# Fitting a Helical Minibinder to an Acidic, Greasy Groove

The target is an antitoxin of the HicB family from a toxin-antitoxin system in Bacillota. Its binding site poses a mixed chemical problem. Acidic side chains (Glu13, Glu30, Asp34, Asp41) lie close to nonpolar ones (Val17, Met38, Leu45, Met46, Leu85), with the aromatic rings of Trp26, Tyr37 and Tyr42 among them. A strand also exposes backbone at Asp24 and Trp26. A binder has to answer charge with charge, cover the greasy patches, and leave few polar groups without a partner.

Target sequence: MKKAYKVALIPSEGGYVVYVPAFDGWTQGEDIADALYMATDYIELMGVTKEDQGEIIPEDVPYKAKDGEIESYVCVDFAAYRKKLSNLKVKKTLTIKSWLNDAAEREGINFSRTLEEALIKELKLESPANL

The starting binder is a 73-residue helical minibinder. Its helix 3 carries a row of basic residues toward the target's acids, while helix 2 covers the strand around the target's Trp26.

Starting binder sequence: MSIIYSIVQLLAELQEDMKDPKLYKMLKQQEAILMRNAENGRISDGTLRRMAFRLRRIIRFAKKKIKKERKKQ

Predicted complex (target, then binder):
Amino acid sequence: MKKAYKVALIPSEGGYVVYVPAFDGWTQGEDIADALYMATDYIELMGVTKEDQGEIIPEDVPYKAKDGEIESYVCVDFAAYRKKLSNLKVKKTLTIKSWLNDAAEREGINFSRTLEEALIKELKLESPANL
Amino acid sequence: MSIIYSIVQLLAELQEDMKDPKLYKMLKQQEAILMRNAENGRISDGTLRRMAFRLRRIIRFAKKKIKKERKKQ
Repeated sequence: MKKAYKVALIPSEGGYVVYVPAFDGWTQGEDIADALYMATDYIELMGVTKEDQGEIIPEDVPYKAKDGEIESYVCVDFAAYRKKLSNLKVKKTLTIKSWLNDAAEREGINFSRTLEEALIKELKLESPANL
Repeated sequence: MSIIYSIVQLLAELQEDMKDPKLYKMLKQQEAILMRNAENGRISDGTLRRMAFRLRRIIRFAKKKIKKERKKQ
């Protein structure tokens, strides 16, 4: 579910400081586009962190920009962000027997995908399709 | 954990040069969130890496601002 949050962009040397009233939080950006991107990312990260800790995600709150500030809204999607975080990849250094490596390379096997599928099966995170 | 220690070290180096209360508050907020979540063990490694990324962006922004202020003196 998408939500909108009010933000204030404050010009600063090197770009913008961003205030997020609902979270009483701060972030920054190099230009307006970057500042809005970083604000969306800040809010999404804070929201999923609060959920993980059993806390309630704040609703948006009113805010009046001071002179020289730019008012804006950012659109967030906490569920989409959580999915993005869960799909981040980790590098692992492994060893396997050389004959197995050679055979797999000849067949064009995707080592990473094969390892992930095997781990999913070992962890029982999938429903059997043909049972 | 080494990513967390690296960031804490960078924060310590910056605190003595920080005169801007907004940047200081921004850094301390991110540090507190990172330490709380690392201590609780409730947050994924991917999420911790994203928090570290965000903190590095704040530190880079703060260093750039401090550098420009020194050149204008």

Every structure and every change in binding described here is computed, not measured. Each mutant is built on the template, meaning the best design so far, and replaces it only if it is predicted to bind better.

## 1. N40D and K68I

Once N40D and K68I are in the sequence, affinity is predicted to be higher, so both mutations enter the template. Binder residue 40 sits in the loop before helix 3. Asn40 only grazes the target's Gln53, whereas Asp40 hydrogen-bonds to it. Near the end of helix 3, Lys68 makes slight contact with the target's Glu13 and Gly14, and Ile68 rests against Glu13. Nearby, the binder's Arg42 gains contacts with Gln53, while Arg36 loses its bonds to Gln53 and Glu55. The fuller contact around Gln53 may help, but the two mutations are not separated.

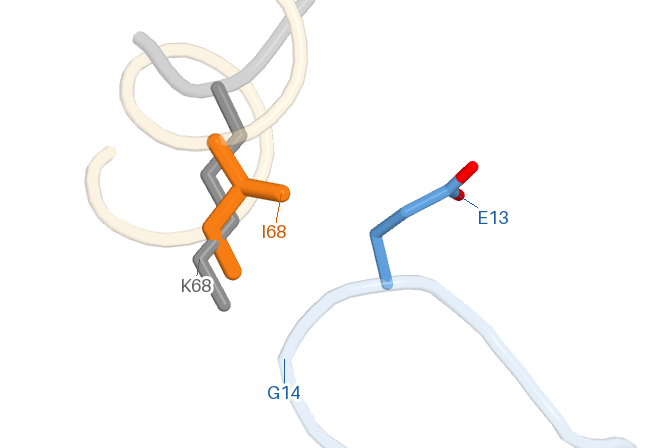
Close-up of K68I near the target's Glu13 and Gly14, with the old side chain in gray, the new one in orange and the target's residues in blue. Here and below, any dashes link polar atoms that lie close in one sampled model; the text goes by what most predictions agree on, which may be fewer bonds.

## 2. G46S and R50K

Here's my read on G46S with R50K: probably a loss in affinity, so the template stays. Both residues are on helix 3. Arg50 hydrogen-bonds to the target's Tyr37, forms a salt bridge (a contact between opposite charges) with Asp41, and covers Leu45 and Leu85. Lys50 keeps the salt bridge and Leu45 but loses Tyr37 and Leu85. Position 46 makes only slight contact with Leu85 and Leu88, as glycine or as serine. Lysine matches arginine's charge but has fewer groups for hydrogen bonding, a likely part of the loss.

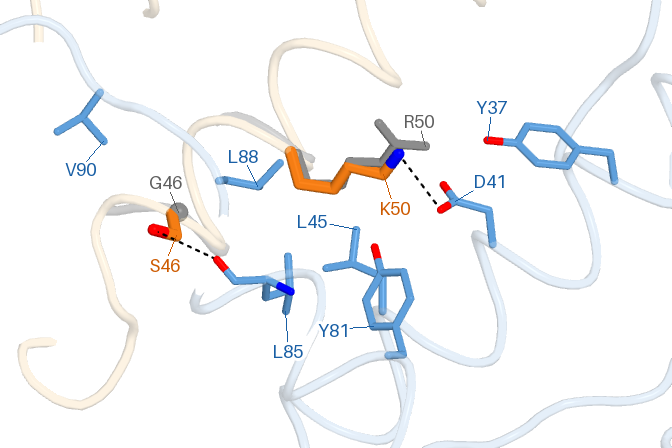
Close-up of R50K and G46S, with the target's Tyr37, Asp41, Leu45, Tyr81, Leu85, Leu88 and Val90.

## 3. D40N and F61L

Engineered into the template, D40N and F61L are predicted to loosen binding to the target severely, and neither is kept. D40N restores the starting residue in the loop, where Asp40 hydrogen-bonds to the target's Gln53. On helix 3, Phe61 lies across the target's Gly15, Tyr16, Val17 and Gln28. The model finds no reliable placement for the mutant, so its new contacts can't be read. Leucine is nonpolar but smaller than phenylalanine and has no ring, so lost coverage is a reasonable suspicion, though D40N may share the blame.

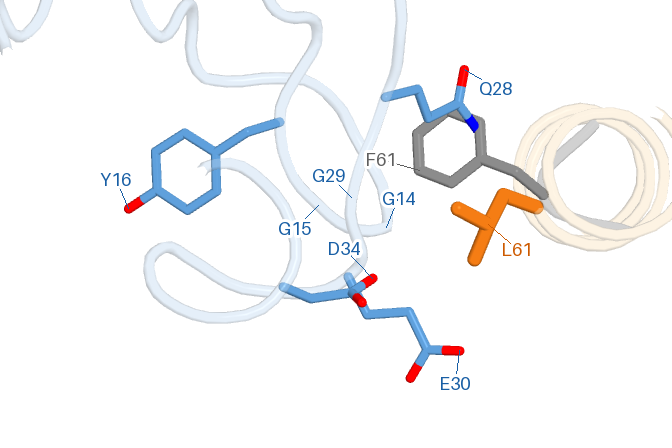
Close-up of F61L, with the target's Gly14, Gly15, Tyr16, Gln28, Gly29, Glu30 and Asp34.

## 4. N37D and R49Y

Per the model, binding after N37D and R49Y, relative to the template, moves sharply downward, and the template is unchanged. On helix 2, residue 37 hydrogen-bonds to the target's Gln53 both as asparagine and as aspartate. On helix 3, Arg49 lies against the target's Val90, while Tyr49 reaches Leu123 instead. The whole binder shifts: its Asp45 finds Ile120 and Lys124, but Gln29 loses the backbone of Asp24, Ile33 loses Met46, and Arg50 trades Tyr37 for Tyr81. The new contacts apparently don't repay the old ones, and the contacts can't say which mutation causes the shift.

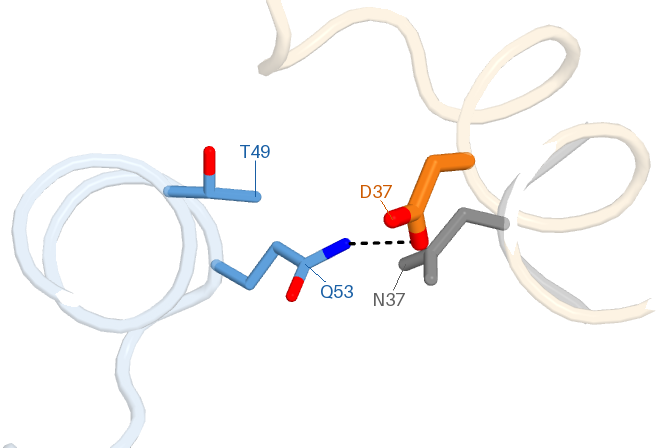
Close-up of N37D, with the target's Thr49 and Gln53.

## 5. R50H

Binding of the target by this binder after R50H is predicted to deteriorate, so Arg50 remains. This mutant tests position 50 alone. His50 hydrogen-bonds to the target's Asp41 and Tyr81 and still covers Leu45, but the hydrogen bond to Tyr37, the salt bridge with Asp41 and the contact with Leu85 all go. Histidine is shorter than arginine and mostly uncharged at neutral pH, which probably makes it a weaker partner for an acid.

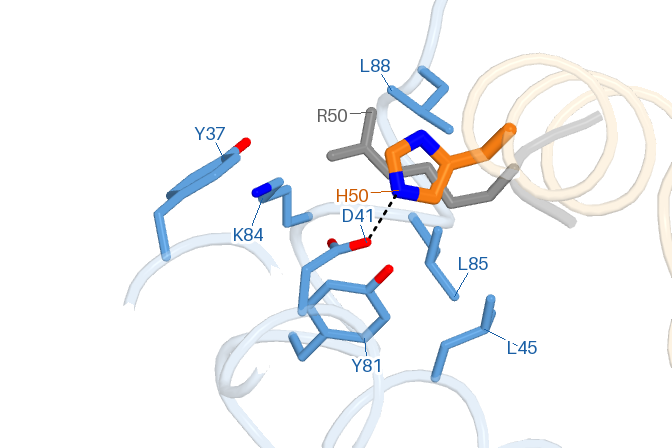
Close-up of R50H, with the target's Tyr37, Asp41, Leu45, Tyr81, Lys84, Leu85 and Leu88.

## 6. Q29R, G46P and R50M

So here's the deal with the Q29R, G46P and R50M mutant: it is predicted to bind the target worse, and none of the three is adopted. On helix 2, Gln29 hydrogen-bonds to the backbone of the target's Asp24 and Trp26, and Arg29 holds no lasting contact. On helix 3, Pro46 gains Leu88, while Met50 covers Leu45 and Leu88 but gives up Tyr37 and Asp41. Methionine can offer greasy contact but no charge, so Asp41 probably goes unanswered. The three effects can't be divided.

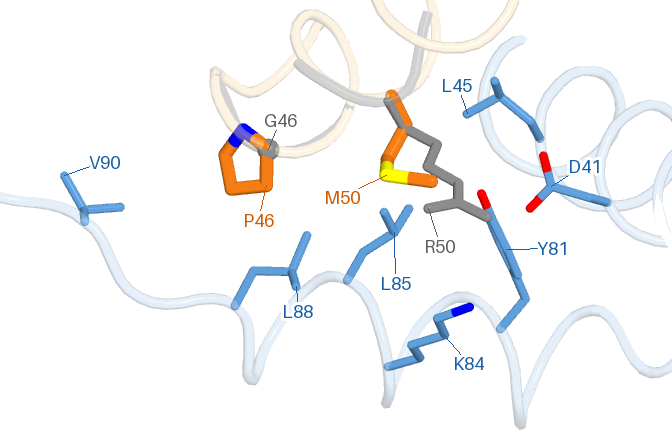
Close-up of R50M and G46P, with the target's Asp41, Leu45, Tyr81, Lys84, Leu85, Leu88 and Val90.

## 7. I33A, R42Q and K65L

Once I33A, R42Q and K65L are in the sequence, affinity is predicted to be much lower, and the template stands. Ile33, on helix 2, covers the target's Met46. Arg42, in the loop, lies against Asp52 and Gln53 and hydrogen-bonds to the backbone of Gln53. Lys65, on helix 3, hydrogen-bonds to Ser12 and forms a salt bridge with Glu13. The mutant has no trustworthy pose, so what replaces these contacts is unknown. Two positive charges and some greasy bulk vanish together, a plausible but undivided cause.

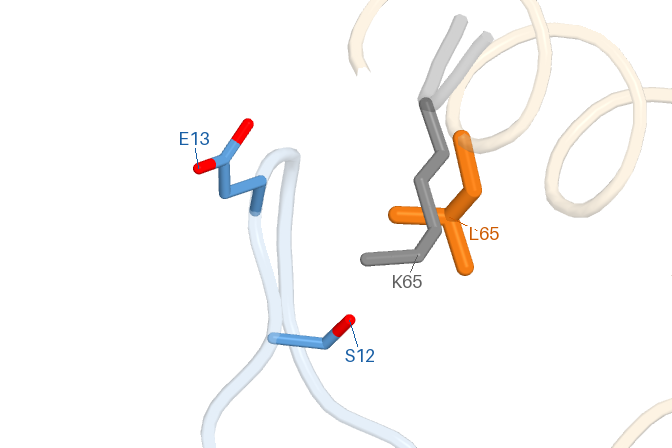
Close-up of K65L, with the target's Ser12 and Glu13.

## 8. M26Q and R50S

Here's my read on M26Q with R50S: probably a large loss in affinity, so neither is carried forward. The binder's Met26, on helix 2, covers the target's Trp26, Thr27 and Gln28. Arg50 again supplies the bonds to Tyr37 and Asp41. No dependable pose emerges for the mutant. Glutamine puts a polar group where a nonpolar one meets an aromatic ring, and serine is too short and uncharged to stand in for arginine. Either could contribute.

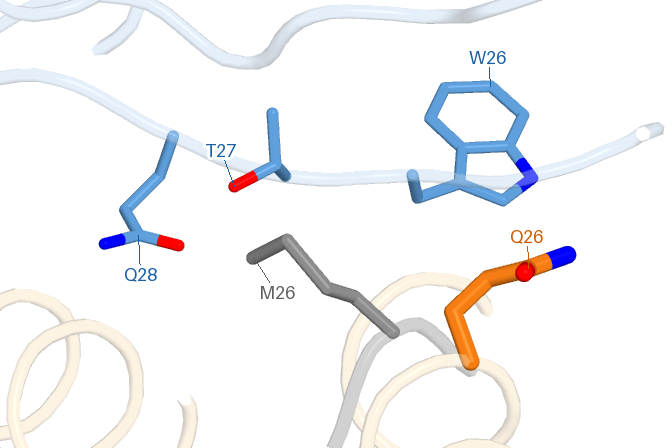
Close-up of M26Q, laid onto the earlier design's pose, with the target's Trp26, Thr27 and Gln28.

## 9. R36K

Engineered into the template, the R36K mutation is predicted to preserve binding to the target. It brings no gain, so the template keeps Arg36. This helix 2 residue has no lasting contact with the target in the template, and Lys36 has none either. Both side chains are long and positively charged, so little difference is expected.

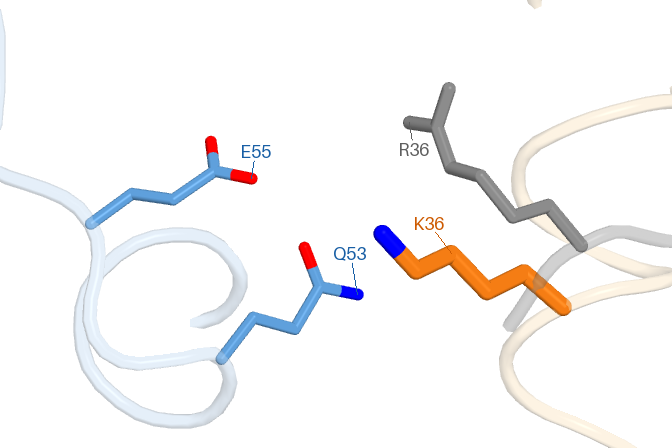
Close-up of R36K, with the target's Gln53 and Glu55.

## 10. Q29N and R50A

Per the model, binding after Q29N and R50A, relative to the template, moves downward, and both are dropped. Asn29 only skims the target's Asp24 and Trp26, where Gln29 hydrogen-bonds to their backbone. Ala50 has slight contact with Leu45, Tyr81 and Leu85, and nothing replaces the salt bridge to Asp41. Contacts from the binder's Ile58, Phe61 and Lys65 thin out as well. Asparagine is one carbon shorter than glutamine, and alanine has neither charge nor reach, so both probably hurt, in unknown shares.

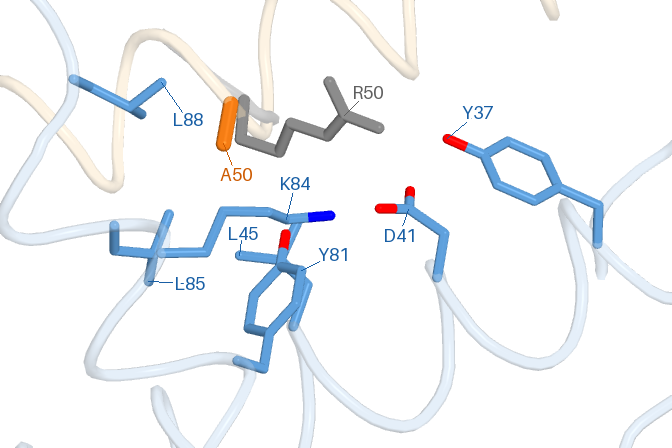
Close-up of R50A, with the target's Tyr37, Asp41, Leu45, Tyr81, Lys84, Leu85 and Leu88.

## 11. M51L and K64R

Binding of the target by this binder after M51L and K64R is predicted to deteriorate, so the template is retained. On helix 3, Met51 touches the target's Leu45 and Thr49, while Leu51 keeps only Leu45. Arg64 stays against Gly14 and adds a salt bridge with Glu30. Elsewhere, the binder's Gln30, Asp40 and Arg42 lose their hydrogen bonds to Trp26 and Gln53. The extra salt bridge evidently doesn't make up for this, but which mutation disturbs the distant contacts is unclear.

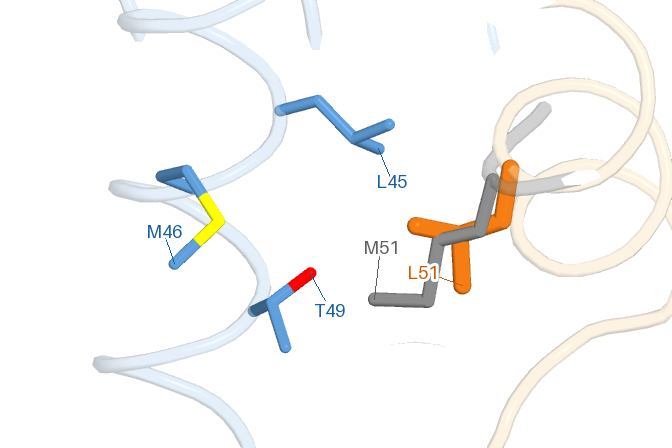
Close-up of M51L, with the target's Leu45, Met46 and Thr49.

## 12. M51N

So here's the deal with the M51N mutant: it is predicted to bind the target much worse, and Met51 stays. The mutation stands alone, so the effect belongs to this position. Met51 lies against the target's Leu45 and Thr49, and with Asn51 the model no longer places the binder reliably. Asparagine is smaller and polar, probably a poor match for a leucine surface.

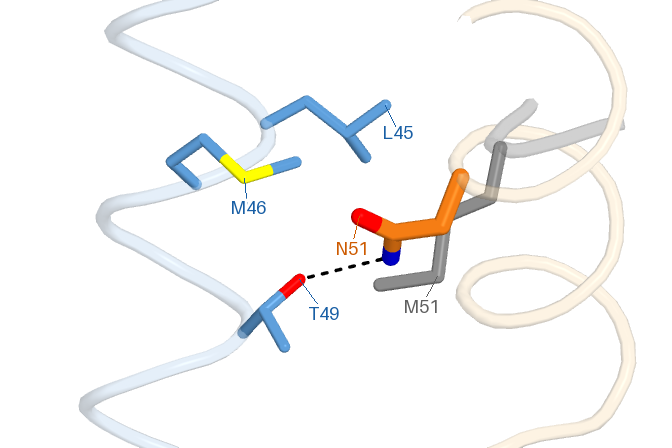
Close-up of M51N, with the target's Leu45, Met46 and Thr49.

## 13. M26A

Once M26A is in the sequence, affinity is predicted to be higher, and Ala26 joins the template. Where Met26 covers the target's Trp26, Thr27 and Gln28, Ala26 touches only Trp26. Its neighbors make up the difference: the binder's Asp20 hydrogen-bonds to Ser12, Leu23 reaches Val17, and Lys25 lies against Trp26. Phe61 loses Tyr16 and Val17, and Lys64 loses Gly14. The smaller side chain may let the start of helix 2 settle closer to the target.

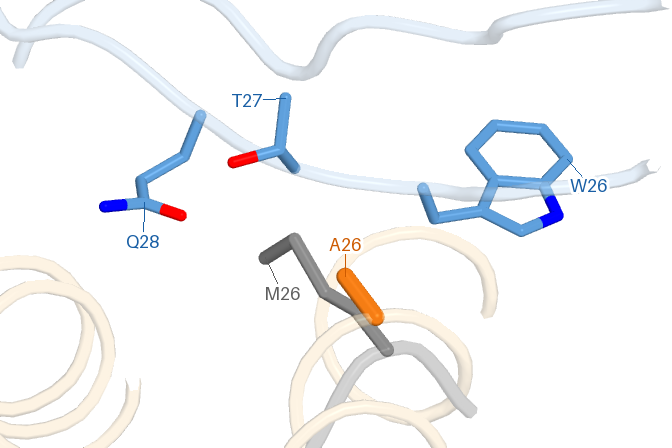
Close-up of M26A, with the target's Trp26, Thr27 and Gln28.

## 14. Q30N, I33E and T47A

Here's my read on Q30N, I33E and T47A together: probably a gain in affinity, and all three enter the template. On helix 2, Asn30 keeps the hydrogen bond to the backbone of the target's Trp26. Glu33 stays against Met46 and adds contact and a hydrogen bond with Tyr42. On helix 3, Ala47 touches the target as lightly as Thr47. The binder's Lys22 also gains a salt bridge with the target's Glu69, and Phe53 gains Met38, while Arg54 loses two hydrogen bonds. Glu33's new polar partner is a likely contributor, but the trio is not separated.

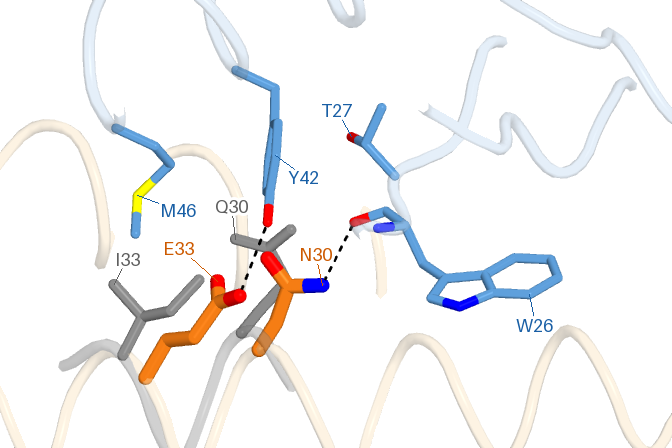
Close-up of I33E and Q30N, with the target's Trp26, Thr27, Tyr42 and Met46.

## 15. R50H

Engineered into the new template, the R50H mutation is predicted to loosen binding to the target severely, so Arg50 stays again. His50 keeps a hydrogen bond to the target's Asp41 and contact with Leu45, but loses Tyr37 and the salt bridge. Contacts from the binder's Phe53, Arg54 and Arg60 to Met38, Thr27 and Glu30 disappear too. As before, histidine's weaker charge probably matters. The loss is larger than in the earlier template, perhaps because more neighboring contacts go with it.

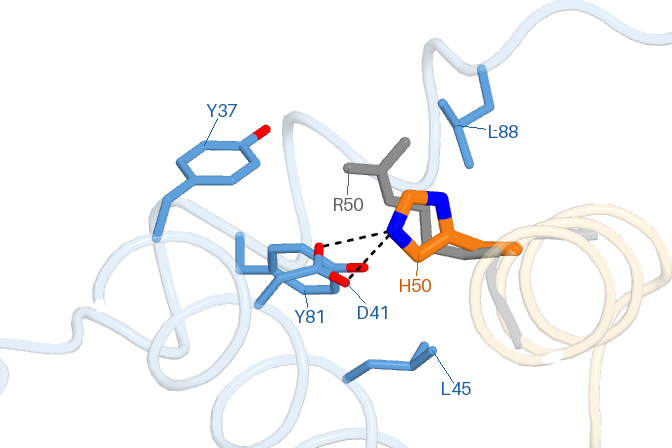
Close-up of R50H in the newer template, with the target's Tyr37, Asp41, Leu45, Tyr81 and Leu88.

## 16. K22D and R50H

Per the model, binding after K22D and R50H, relative to the template, moves downward, and neither is kept. On helix 2, Lys22 forms a salt bridge with the target's Glu69. Asp22 can't, though it still touches Ile10 and Trp26 and adds Val17. His50 shows the same losses as when it is alone. Replacing a positive charge with a negative one near Glu69 should be unfavorable, yet the predicted drop is smaller than for R50H alone. The contacts don't explain that.

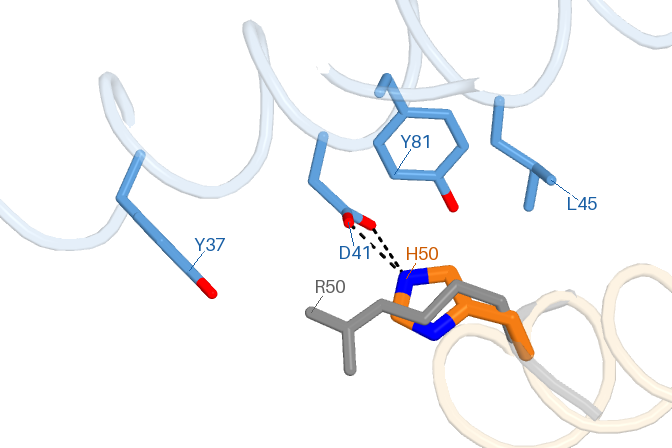
Close-up of R50H in the mutant that also carries K22D, with the target's Tyr37, Asp41, Leu45 and Tyr81.

## 17. I58L

Binding of the target by this binder after I58L is predicted to deteriorate, so Ile58 remains. On helix 3, both isoleucine and leucine lie against the target's Gln28. The visible loss is nearby, where the binder's Arg60 gives up its salt bridge with Glu30. The two side chains are equal in size and polarity and differ only in branching, so a subtle change of fit is the likeliest cause, though the contacts show little of it directly.

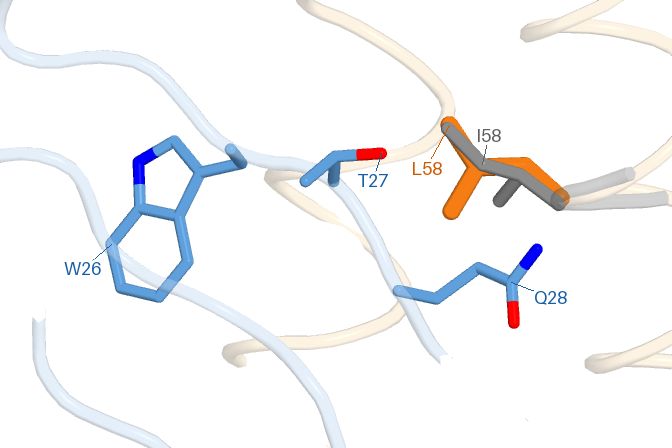
Close-up of I58L, with the target's Trp26, Thr27 and Gln28.

## 18. E31R, R36K and E69V

So here's the deal with the E31R, R36K and E69V mutant: it is predicted to bind the target much worse, and the template stays as it is. Residue 31 has no lasting contact before or after, and Lys36 only grazes the target's Glu55. The binder's own Glu69, at the end of helix 3, sits near the target's Glu13, so removing that like charge looks sensible on paper, yet Val69 finds no partner. Arg54 gains bonds to Thr27 and Asp41, while Glu33 loses its contact with Tyr42 and Met46. These changes don't account for so large a drop.

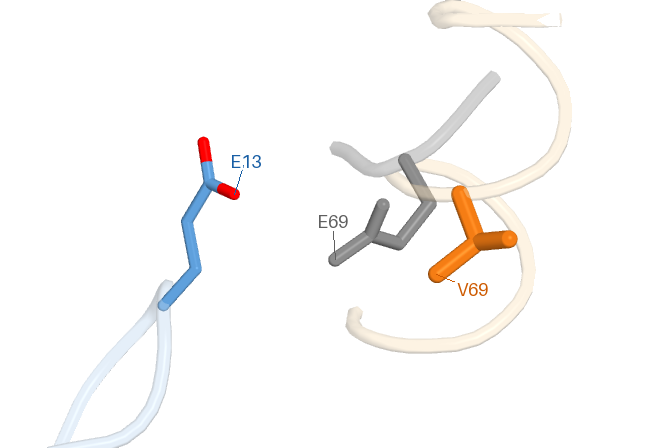
Close-up of E69V, with the target's Glu13.

## The best design

The best design is the template from mutant 14, carrying N40D, K68I, M26A, Q30N, I33E and T47A. It is predicted to bind far better than the starting binder, with a confidently modeled interface.

Final binder sequence: MSIIYSIVQLLAELQEDMKDPKLYKALKQNEAELMRNAEDGRISDGALRRMAFRLRRIIRFAKKKIKIERKKQ

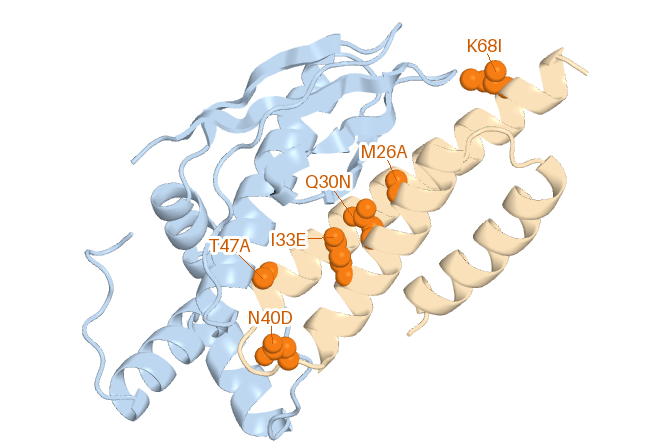
The whole final complex, with the target in pale blue, the binder in pale orange and the side chains that differ from the start as orange spheres.

## What this target wants from a binder

The predictions favor arginine at binder position 50 above all, facing the target's Tyr37, Asp41 and Leu45. Lysine, histidine, methionine, serine and alanine all accompany losses there, though only histidine is tested alone. Charge by itself is not enough, and neither is greasy bulk.

Next to it, position 51 favors methionine against Leu45 and Thr49. Asparagine alone is very costly, and leucine does worse in company with K64R. Position 58 favors isoleucine over leucine. Position 61 probably wants phenylalanine's broad ring, although F61L is tried only alongside D40N.

On helix 2, a small nonpolar residue suits position 26, facing the target's Trp26. Glutamine at position 29 appears useful for reaching strand backbone, but both replacements come with changes at position 50. Glutamate at position 33 fits beside Tyr42 and Met46, and aspartate at position 40 fits near Gln53, each as part of a favorable group.

Basic residues on helix 3 suit the acidic rim: Lys65 and Lys72 near Glu13, Arg60 near Glu30, Arg57 near Asp34. Not every position there needs a charge, since Ile68 is part of a favorable pair. Position 36 tolerates either arginine or lysine.

What the predictions advise against is trimming or neutralizing Arg50, placing a polar side chain at position 51, and stacking several changes at contact positions at once, which often brings large losses and hides their cause.